Good afternoon. We start with a nanobody, a single antibody domain of 112 residues, and the protein it is meant to hold: the Mrr domain-containing protein, a type IV restriction endonuclease, from a Candidatus Bathyarchaeota archaeon. Enzymes of this type cut modified DNA. The target sequence may be one domain of a longer protein.

Target sequence: MISKEESPETPRELEEDLRKIIADMLSIFRFQIEISKEIQGRSGIMHEVDIVAEKKDDHSPTRLLIKCKSLMEETFLRLDEVLCFWAQLFDASADRGVIVTTCKVSEPAIKFAEHHQILILTARRPTELRYKILESELFQPKMN

Starting nanobody: EVQLVESGGGLVQAGGSLRLSCVASGITLSDSVLAWYRQPPGNERDWVATIYKEEKFYADSVKGRFTVSRDNAKNTLYLQMNSLEPEDTATYYCWDYDNKIWGQGTLVTVSS

The two are predicted to dock like this:
């Protein structure tokens, strides 16, 4: 555990903490992780992505793109951020998108993400993220 | 044959305790990511606890009351449930994330 309670963290520092935690958790669940990766979309355009996570041993390949976002000033994660990420997911042929944030999320952004099955994980502090991930549908196994 | 078999469920009064077991055959649990899930009547399946090596994780609703553990010699995953509440009533399932196999479930009923 890193000691962060002594000074306010910047949005960039909070984003790095989120990135480390979700990467660690996904690695425990056998995802192959690439951090700060550029990937070529179907359009030919290169997309810079915080995390690309893939499972090697899955019969149904799972390719996740993860965006980690933190903002200052008690601002909201807005719809335009989610729209941009959605376009990246489509162009990069991702199976699922995950947004991890310490921010409040605007109602339009939530509604759009839910409709398009983009998972938003909100953690007031990065340390809460582990539990949010384990509670989420991301790791909900199917019953058969 | 590969399977997970849960046991230890039953009827208990609020405030009571139960210990659930999940015994594996045909596979070795020692290095797997193992979890307990529960499905309350008429609801979706909820995550309860996960264990990987020495790391243990719990849902907020059970933290401090439930303990997950593993006995590698017996190839068994355990869930010790203390201070049970009526809201803990559910069928409890073990899950092996690496081998992608569920147990058959064991019913826990907590009466008030």
């Amino acid at each position: 555990m890193i000691s962060k309670e002594e000074s306010p963290e910047t949005p960039r520092e909070l984003e790095e903490d989120l990135r480390k935690i979700i990467a660690d958790m996904l690695s425990i669940f056998r995802f192959q992780i690439e951090i700060s990766k550029e990937i070529q979309g179907r359009s030919g355009i290169m997309h810079e992505v915080d995390i690309v996570a893939e499972k090697k041993d899955d019969h149904s390949p799972t390719r996740l793109l993860i965006k980690c976002k933190s903002l200052m000033e008690e601002t909201f994660l807005r719809l335009d951020e989610v729209l941009c990420f959605w376009a990246q997911l489509f162009d990069a042929s991702a199976d699922r998108g995950v947004i991890v944030t310490t921010c409040k999320v605007s109602e339009p952004a939530i509604k759009f993400a839910e409709h398009h099955q983009i998972l938003i994980l909100t953690a007031r502090r990065p340390t809460e993220l582990r539990y949010k991930i384990l509670e989420s549908e991301l790791f909900q196994p199917k019953m058969n | 044959e590969v399977q997970l078999v849960e046991s230890g469920g039953g009827l208990v009064q609020a405030g009571g305790s139960l210990r659930l077991s999940c015994v594996a055959s045909g596979i070795t649990l020692s290095d797997s990511v193992l979890a307990w899930y529960r499905q309350p009547p008429g609801n979706e399946r909820d995550w309860v606890a996960t264990i990987y090596k020495e790391e243990k994780f719990y849902a907020d609703s059970v933290k401090g009351r439930f303990t997950v553990s593993r006995d590698n010699a017996k190839n068994t995953l355990y869930l010790q449930m203390n201070s049970l509440e009526p809201e803990d009533t559910a069928t409890y399932y073990c899950w092996d994330y690496d081998n992608k196999i569920w147990g058959q479930g064991t019913l826990v009923t907590v009466s008030s």

Numbers run sequentially along each chain, so they don't follow the usual antibody schemes. As for how the starting design sits, the model gives no placement on the target that we can trust. We know its loops, but not which target residues they meet. Everything I describe today, structures and binding effects alike, is computed, and only experiments could confirm it.

Each mutant is compared with the incumbent, the best design so far. At first that is the starting nanobody.

The first mutant carries D98->S, in CDR3, the third binding loop. With no reliable placement, we can't say what D98 touches. The replacement removes a negative charge and leaves a small polar side chain. It is predicted to be deleterious, so the incumbent stays. S98 has no dependable placement either, so the contacts don't explain the loss.

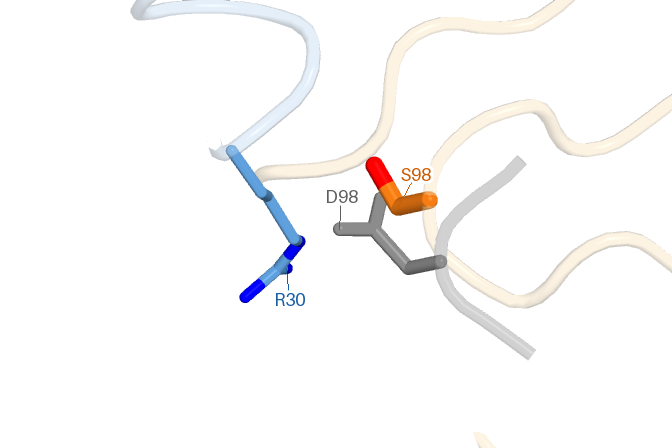
Close-up of D98->S, with the old side chain in gray, the new one in orange and the target's R30 in blue. Throughout, dashed lines are the polar contacts of just the one model drawn; the description keeps to bonds found in a majority of the models.

The same position again, now D98->Y. The old aspartate still has no contacts we can rely on, and the replacement is a large aromatic residue with a hydroxyl group. This one is predicted to be beneficial, and the mutant becomes the incumbent. The loop now has a confident place on the target: the side chain of Y98 hydrogen-bonds to the backbone of the target's I28 and lies against the target's R30. A plausible reason is that tyrosine offers both a broad ring and a polar group, where aspartate has only a small charged one.

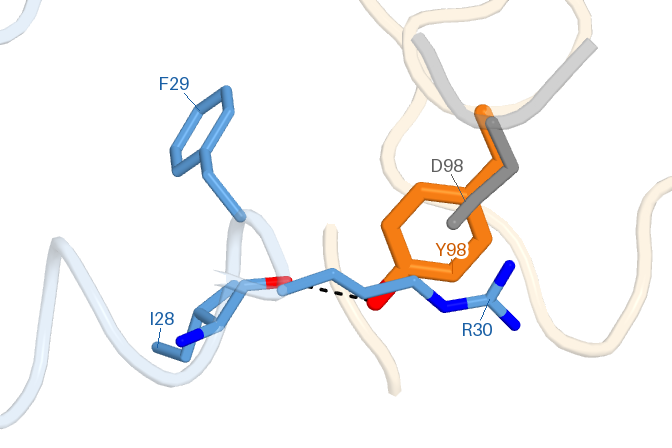
Close-up of D98->Y beside the target's I28, F29 and R30.

Next is V33->P, in CDR1. In the incumbent, V33 rests against the target's F29. The replacement is predicted to be neutral, and the incumbent stays. P33 meets the same phenylalanine, probably because both side chains are small and nonpolar.

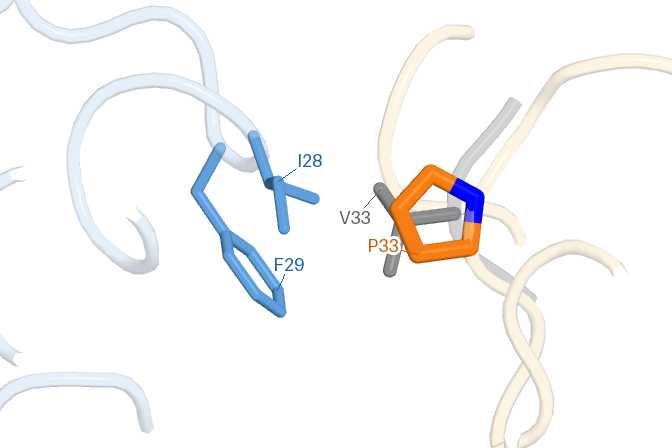
Close-up of V33->P beside the target's I28 and F29.

Now a double mutant in CDR2: F57->I with Y58->F. F57 lies across R130, Y131 and L134 on a target helix, while Y58 only grazes Y131. Together the replacements are predicted to be neutral, so nothing is carried forward. I57 covers the same three residues and F58 still grazes Y131. Nonpolar bulk may be enough at position 57, with or without a ring.

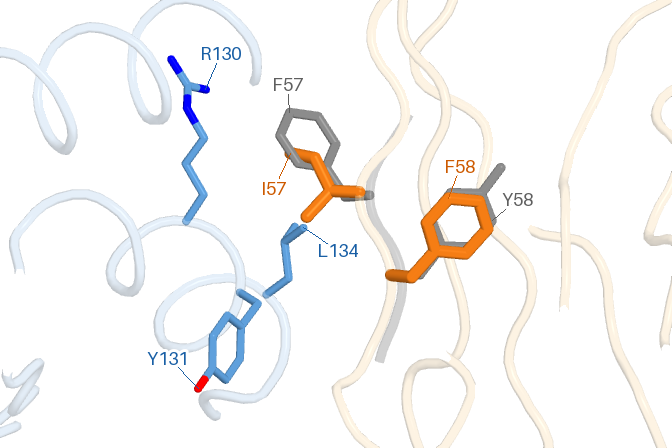
Close-up of F57->I and Y58->F beside the target's R130, Y131 and L134.

Another pair joins two loops: F57->Y in CDR2 and Y98->P in CDR3. The old F57 covers R130, Y131 and L134; the old Y98 bonds to the backbone of I28 and lies against R30. The pair is predicted to be deleterious, and the incumbent stays. Neither new residue has a trustworthy placement. Proline has no aromatic ring and no hydroxyl to replace what Y98 provides, which may matter, but this mutant can't separate the two changes.

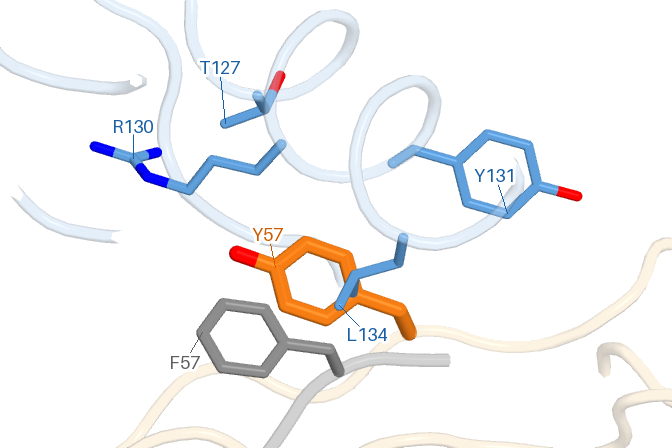
Close-up of F57->Y beside the target's T127, R130, Y131 and L134.

Back in CDR2, consider Y52->H. Y52 sits against the target's I28. Trading it for histidine is predicted to be neutral, and the incumbent is kept. H52 rests on the same isoleucine. Histidine is smaller and more polar, but it is also a flat ring, which may be why the contact survives.

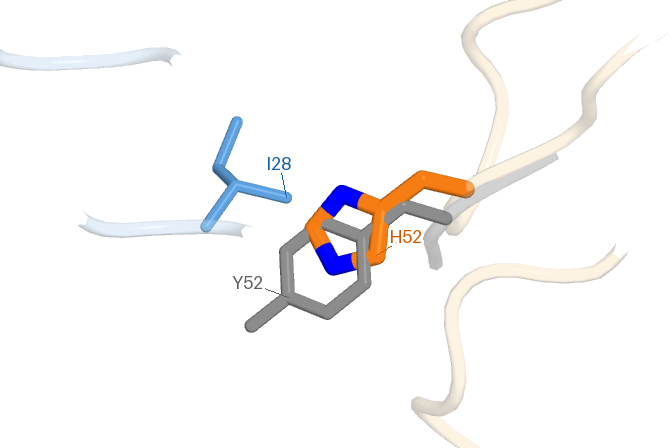
Close-up of Y52->H beside the target's I28.

The next mutant pairs T50->L with F57->Q, both in CDR2. T50 touches L134, and F57 covers R130, Y131 and L134. One replacement adds nonpolar bulk; the other swaps an aromatic ring for a polar amide. The pair is predicted to be deleterious, so the incumbent stands. The reliable placement is gone for both positions. Glutamine is a poor match for the nonpolar part of this surface, though the pair alone doesn't show which change is responsible.

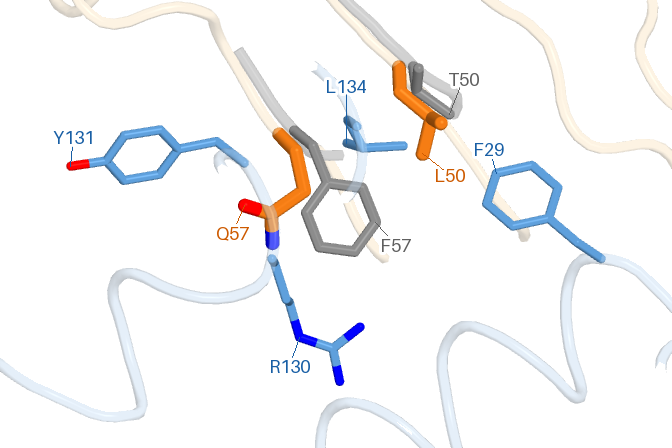
Close-up of T50->L and F57->Q beside the target's F29, R130, Y131 and L134.

Position 98 returns by itself, as Y98->L. The tyrosine makes its side-chain hydrogen bond to the backbone of I28 and lies against R30. Leucine is nonpolar and fairly large, but has neither ring nor hydroxyl. The replacement is predicted to be strongly deleterious, and the incumbent is unchanged. L98 has no confident position. Nonpolar bulk alone, it seems, does not stand in for tyrosine here.

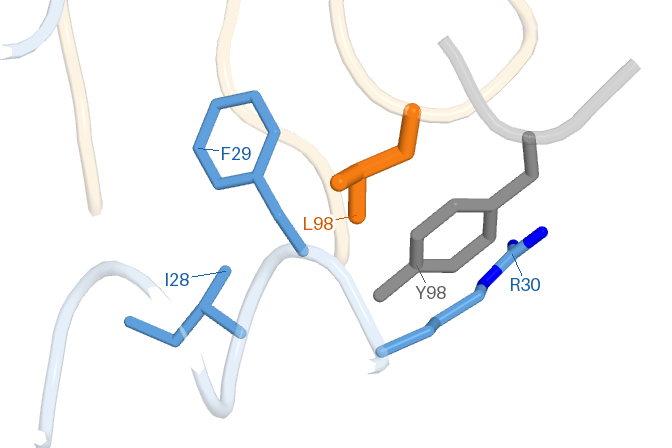
Close-up of Y98->L beside the target's I28, F29 and R30.

Then F57->Y together with Y58->D. F57 is on R130, Y131 and L134, as before, and Y58 grazes Y131. The first replacement adds a hydroxyl to a ring; the second trades a ring for a negative charge. The pair is predicted to be strongly beneficial, and this mutant is the new incumbent. Yet the listed contacts look the same: Y57 covers the same three residues and D58 still only grazes Y131. A negative charge in the neighborhood of the positive R130 might help, but no salt bridge appears, so the size of the gain remains unexplained. Nor can we divide the credit between the two.

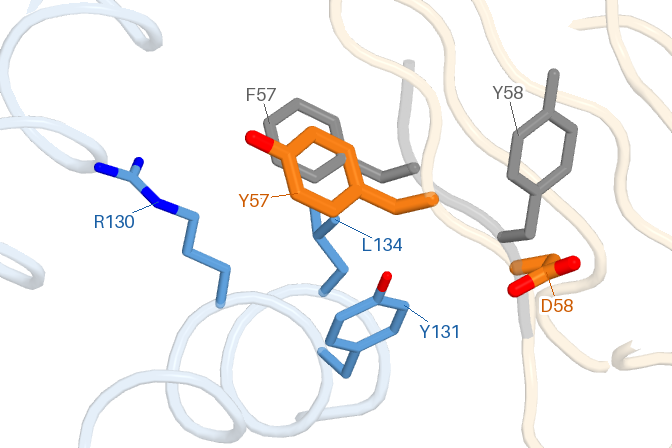
Close-up of F57->Y and Y58->D beside the target's R130, Y131 and L134.

From this incumbent comes D58->I with Y98->A. D58 grazes Y131, while Y98 holds its hydrogen bond to the backbone of I28 and its contact with R30. The pair is predicted to be strongly deleterious, and the incumbent remains. Neither new residue is placed with confidence. Alanine removes nearly all of the tyrosine side chain, a likely contributor, but isoleucine at 58 may also play a part.

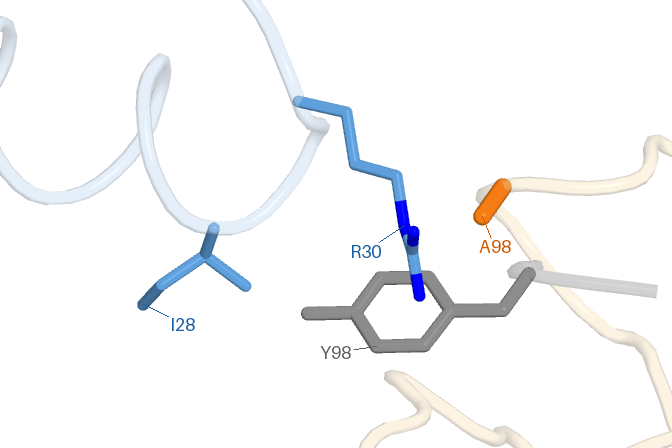
Close-up of Y98->A beside the target's I28 and R30.

Next, Y98->R alone. The tyrosine has the same two partners, I28 and R30. Arginine is long and can donate hydrogen bonds, but it is positively charged. It is predicted to be strongly deleterious, leaving the incumbent in place. The confident placement disappears. One positive charge facing another, on the target's R30, is a reasonable suspect, along with the missing ring.

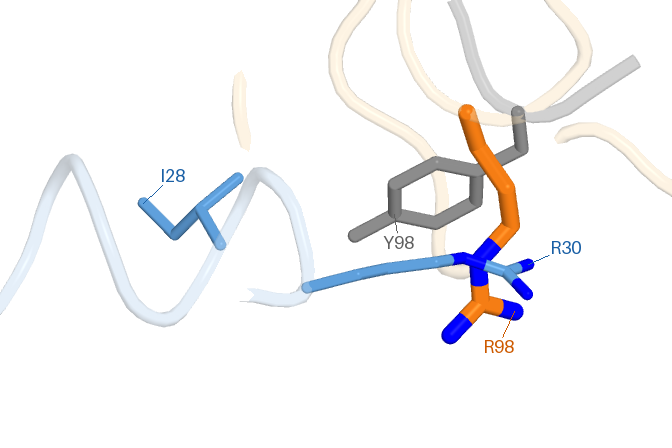
Close-up of Y98->R beside the target's I28 and R30.

So consider the opposite charge, Y98->E. The tyrosine again gives up its bond to the backbone of I28 and its contact with R30, and the newcomer could in principle pair with that arginine. The replacement is predicted to be strongly deleterious, and the incumbent holds. E98 has no dependable position. An attractive charge apparently doesn't make up for the lost aromatic ring.

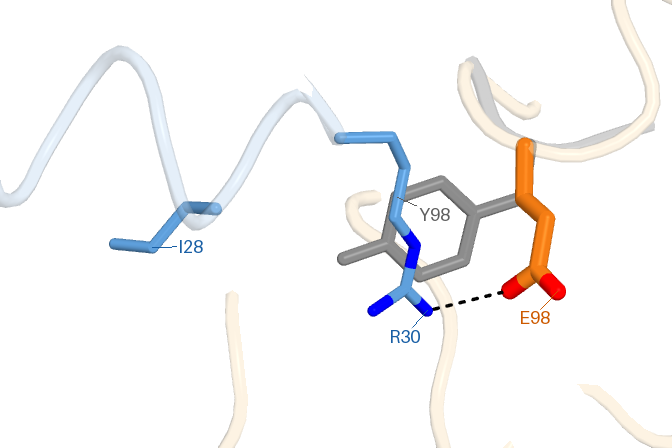
Close-up of Y98->E beside the target's I28 and R30.

Now T50->L by itself. T50 touches the target's L134. The replacement is predicted to be neutral, and the incumbent stays. L50 meets the same leucine, nonpolar against nonpolar. Elsewhere, the backbone of the binder's D60 gains a hydrogen bond to the target's E135, and Y97 gains contact with P141, without a predicted net benefit. This also makes Q57 the more likely culprit in the earlier pair with L50, although the background has changed since then.

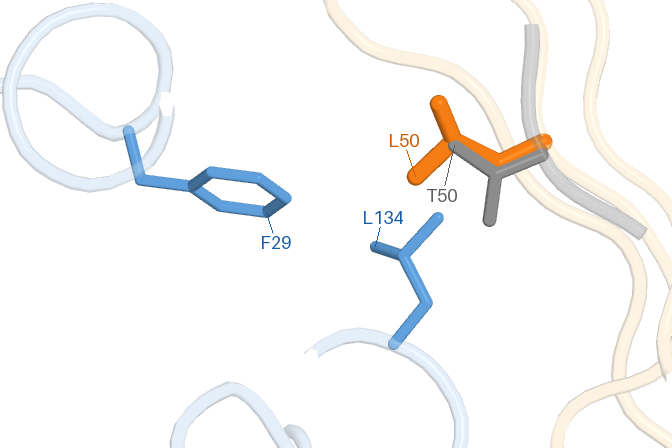
Close-up of T50->L beside the target's F29 and L134.

Another pair: K56->I in CDR2 and Y97->P in CDR3. K56 only brushes Y131, whereas Y97 lies against the target's F29. Together they are predicted to be strongly deleterious, and the incumbent survives. Both new residues lack a confident placement. Losing an aromatic partner for F29 is the likelier cause, since K56 had little contact to lose, but the two changes were never separated.

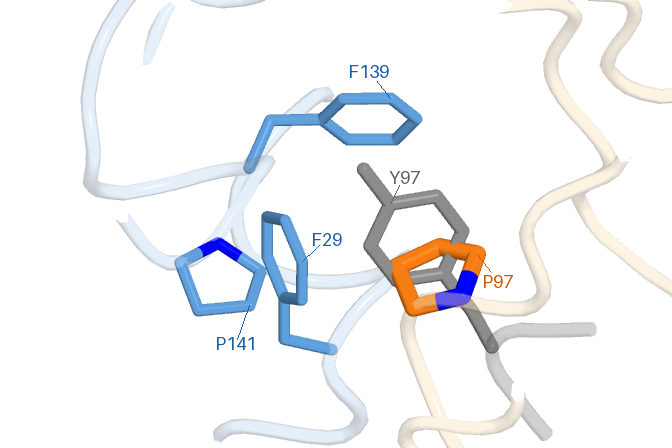
Close-up of Y97->P beside the target's F29, F139 and P141.

Y98->L now comes back, this time with Y57 and D58 in the background. Y98 still bonds to the backbone of I28 and rests against R30. The replacement is again predicted to be strongly deleterious, and the incumbent stays. L98 has no trustworthy placement here either. The improved CDR2 does not appear to compensate for the missing ring and hydroxyl.

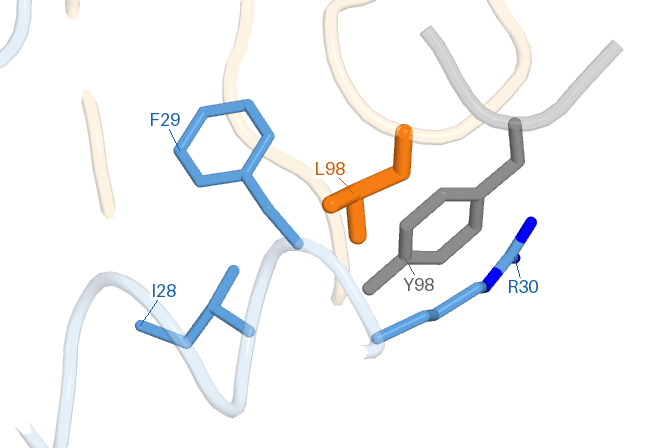
Close-up of Y98->L, in the background with Y57 and D58, beside the target's I28, F29 and R30.

Here is V33->P again, now joined by W95->T in CDR3. V33 touches F29, and W95 lies against the target's P141. The pair is predicted to be beneficial, and the mutant becomes the incumbent. P33 now reaches I28 as well as F29, and T95 keeps contact with P141. Around them, Y37 gains contact with Q140, Y97 with P141, and the side chain of W102 hydrogen-bonds to the backbone of P141. Threonine is much smaller than tryptophan and may leave room for these neighbors. V33->P alone was neutral in an earlier background, so W95->T may matter more, but that is not settled.

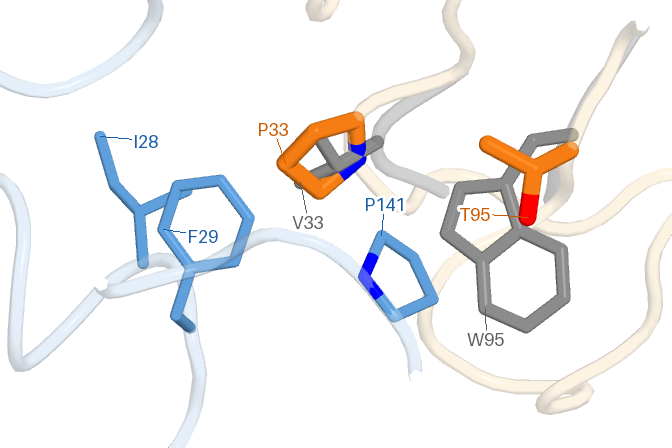
Close-up of V33->P and W95->T beside the target's I28, F29 and P141.

That last mutant is the best design overall, predicted to be far better than the starting nanobody. It carries V33->P, F57->Y, Y58->D, W95->T and D98->Y.

Final sequence: EVQLVESGGGLVQAGGSLRLSCVASGITLSDSPLAWYRQPPGNERDWVATIYKEEKYDADSVKGRFTVSRDNAKNTLYLQMNSLEPEDTATYYCTDYYNKIWGQGTLVTVSS

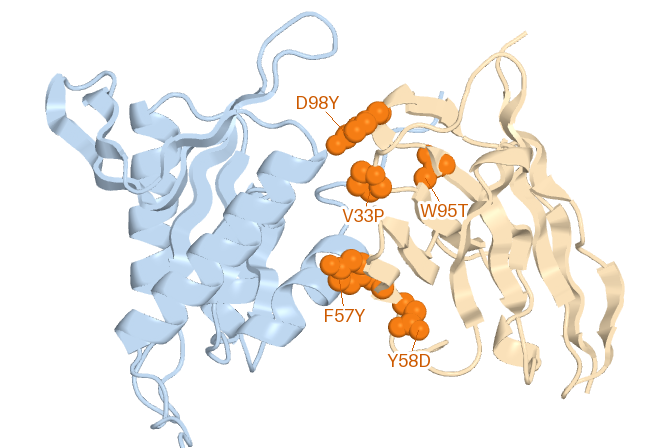
The whole final complex, with the target in pale blue, the binder in pale orange, and the side chains that differ from the start as orange spheres.

So what does this target want from a binder? The predictions favor tyrosine at position 98 above all. It reaches the backbone of I28 and covers R30, and none of the serine, proline, leucine, alanine, arginine or glutamate mutants improves on its incumbent. Proline and alanine were tried only alongside other changes.

At position 57, they favor a large, mostly nonpolar side chain over R130, Y131 and L134. Phenylalanine, isoleucine and tyrosine all keep that contact; glutamine is best avoided, with some doubt because it came with L50. Aspartate at 58 is favored only as a partner to Y57.

Near I28 and F29, a small nonpolar residue suits position 33, and a flat ring suits 52. Position 50 tolerates threonine or leucine against L134. Keep tyrosine at 97, where it meets F29 and P141 and hydrogen-bonds to K55; proline there looks risky, though it was tested only with K56->I. At 95, threonine beside P141 looks better than tryptophan, at least together with P33.

Several contacts in the final model were never varied, so their value is an inference. K100 forms a salt bridge with the target's D57. W47 covers Y131, L134 and E135. Y37, R45 and W102 line the loop from Q140 to M143, where W102 also hydrogen-bonds to the backbone of P141 and K142. The sensible course is to leave these alone, keep aromatic residues where the target offers I28, F29 and R30, and avoid putting a bare charge or a small side chain at position 98.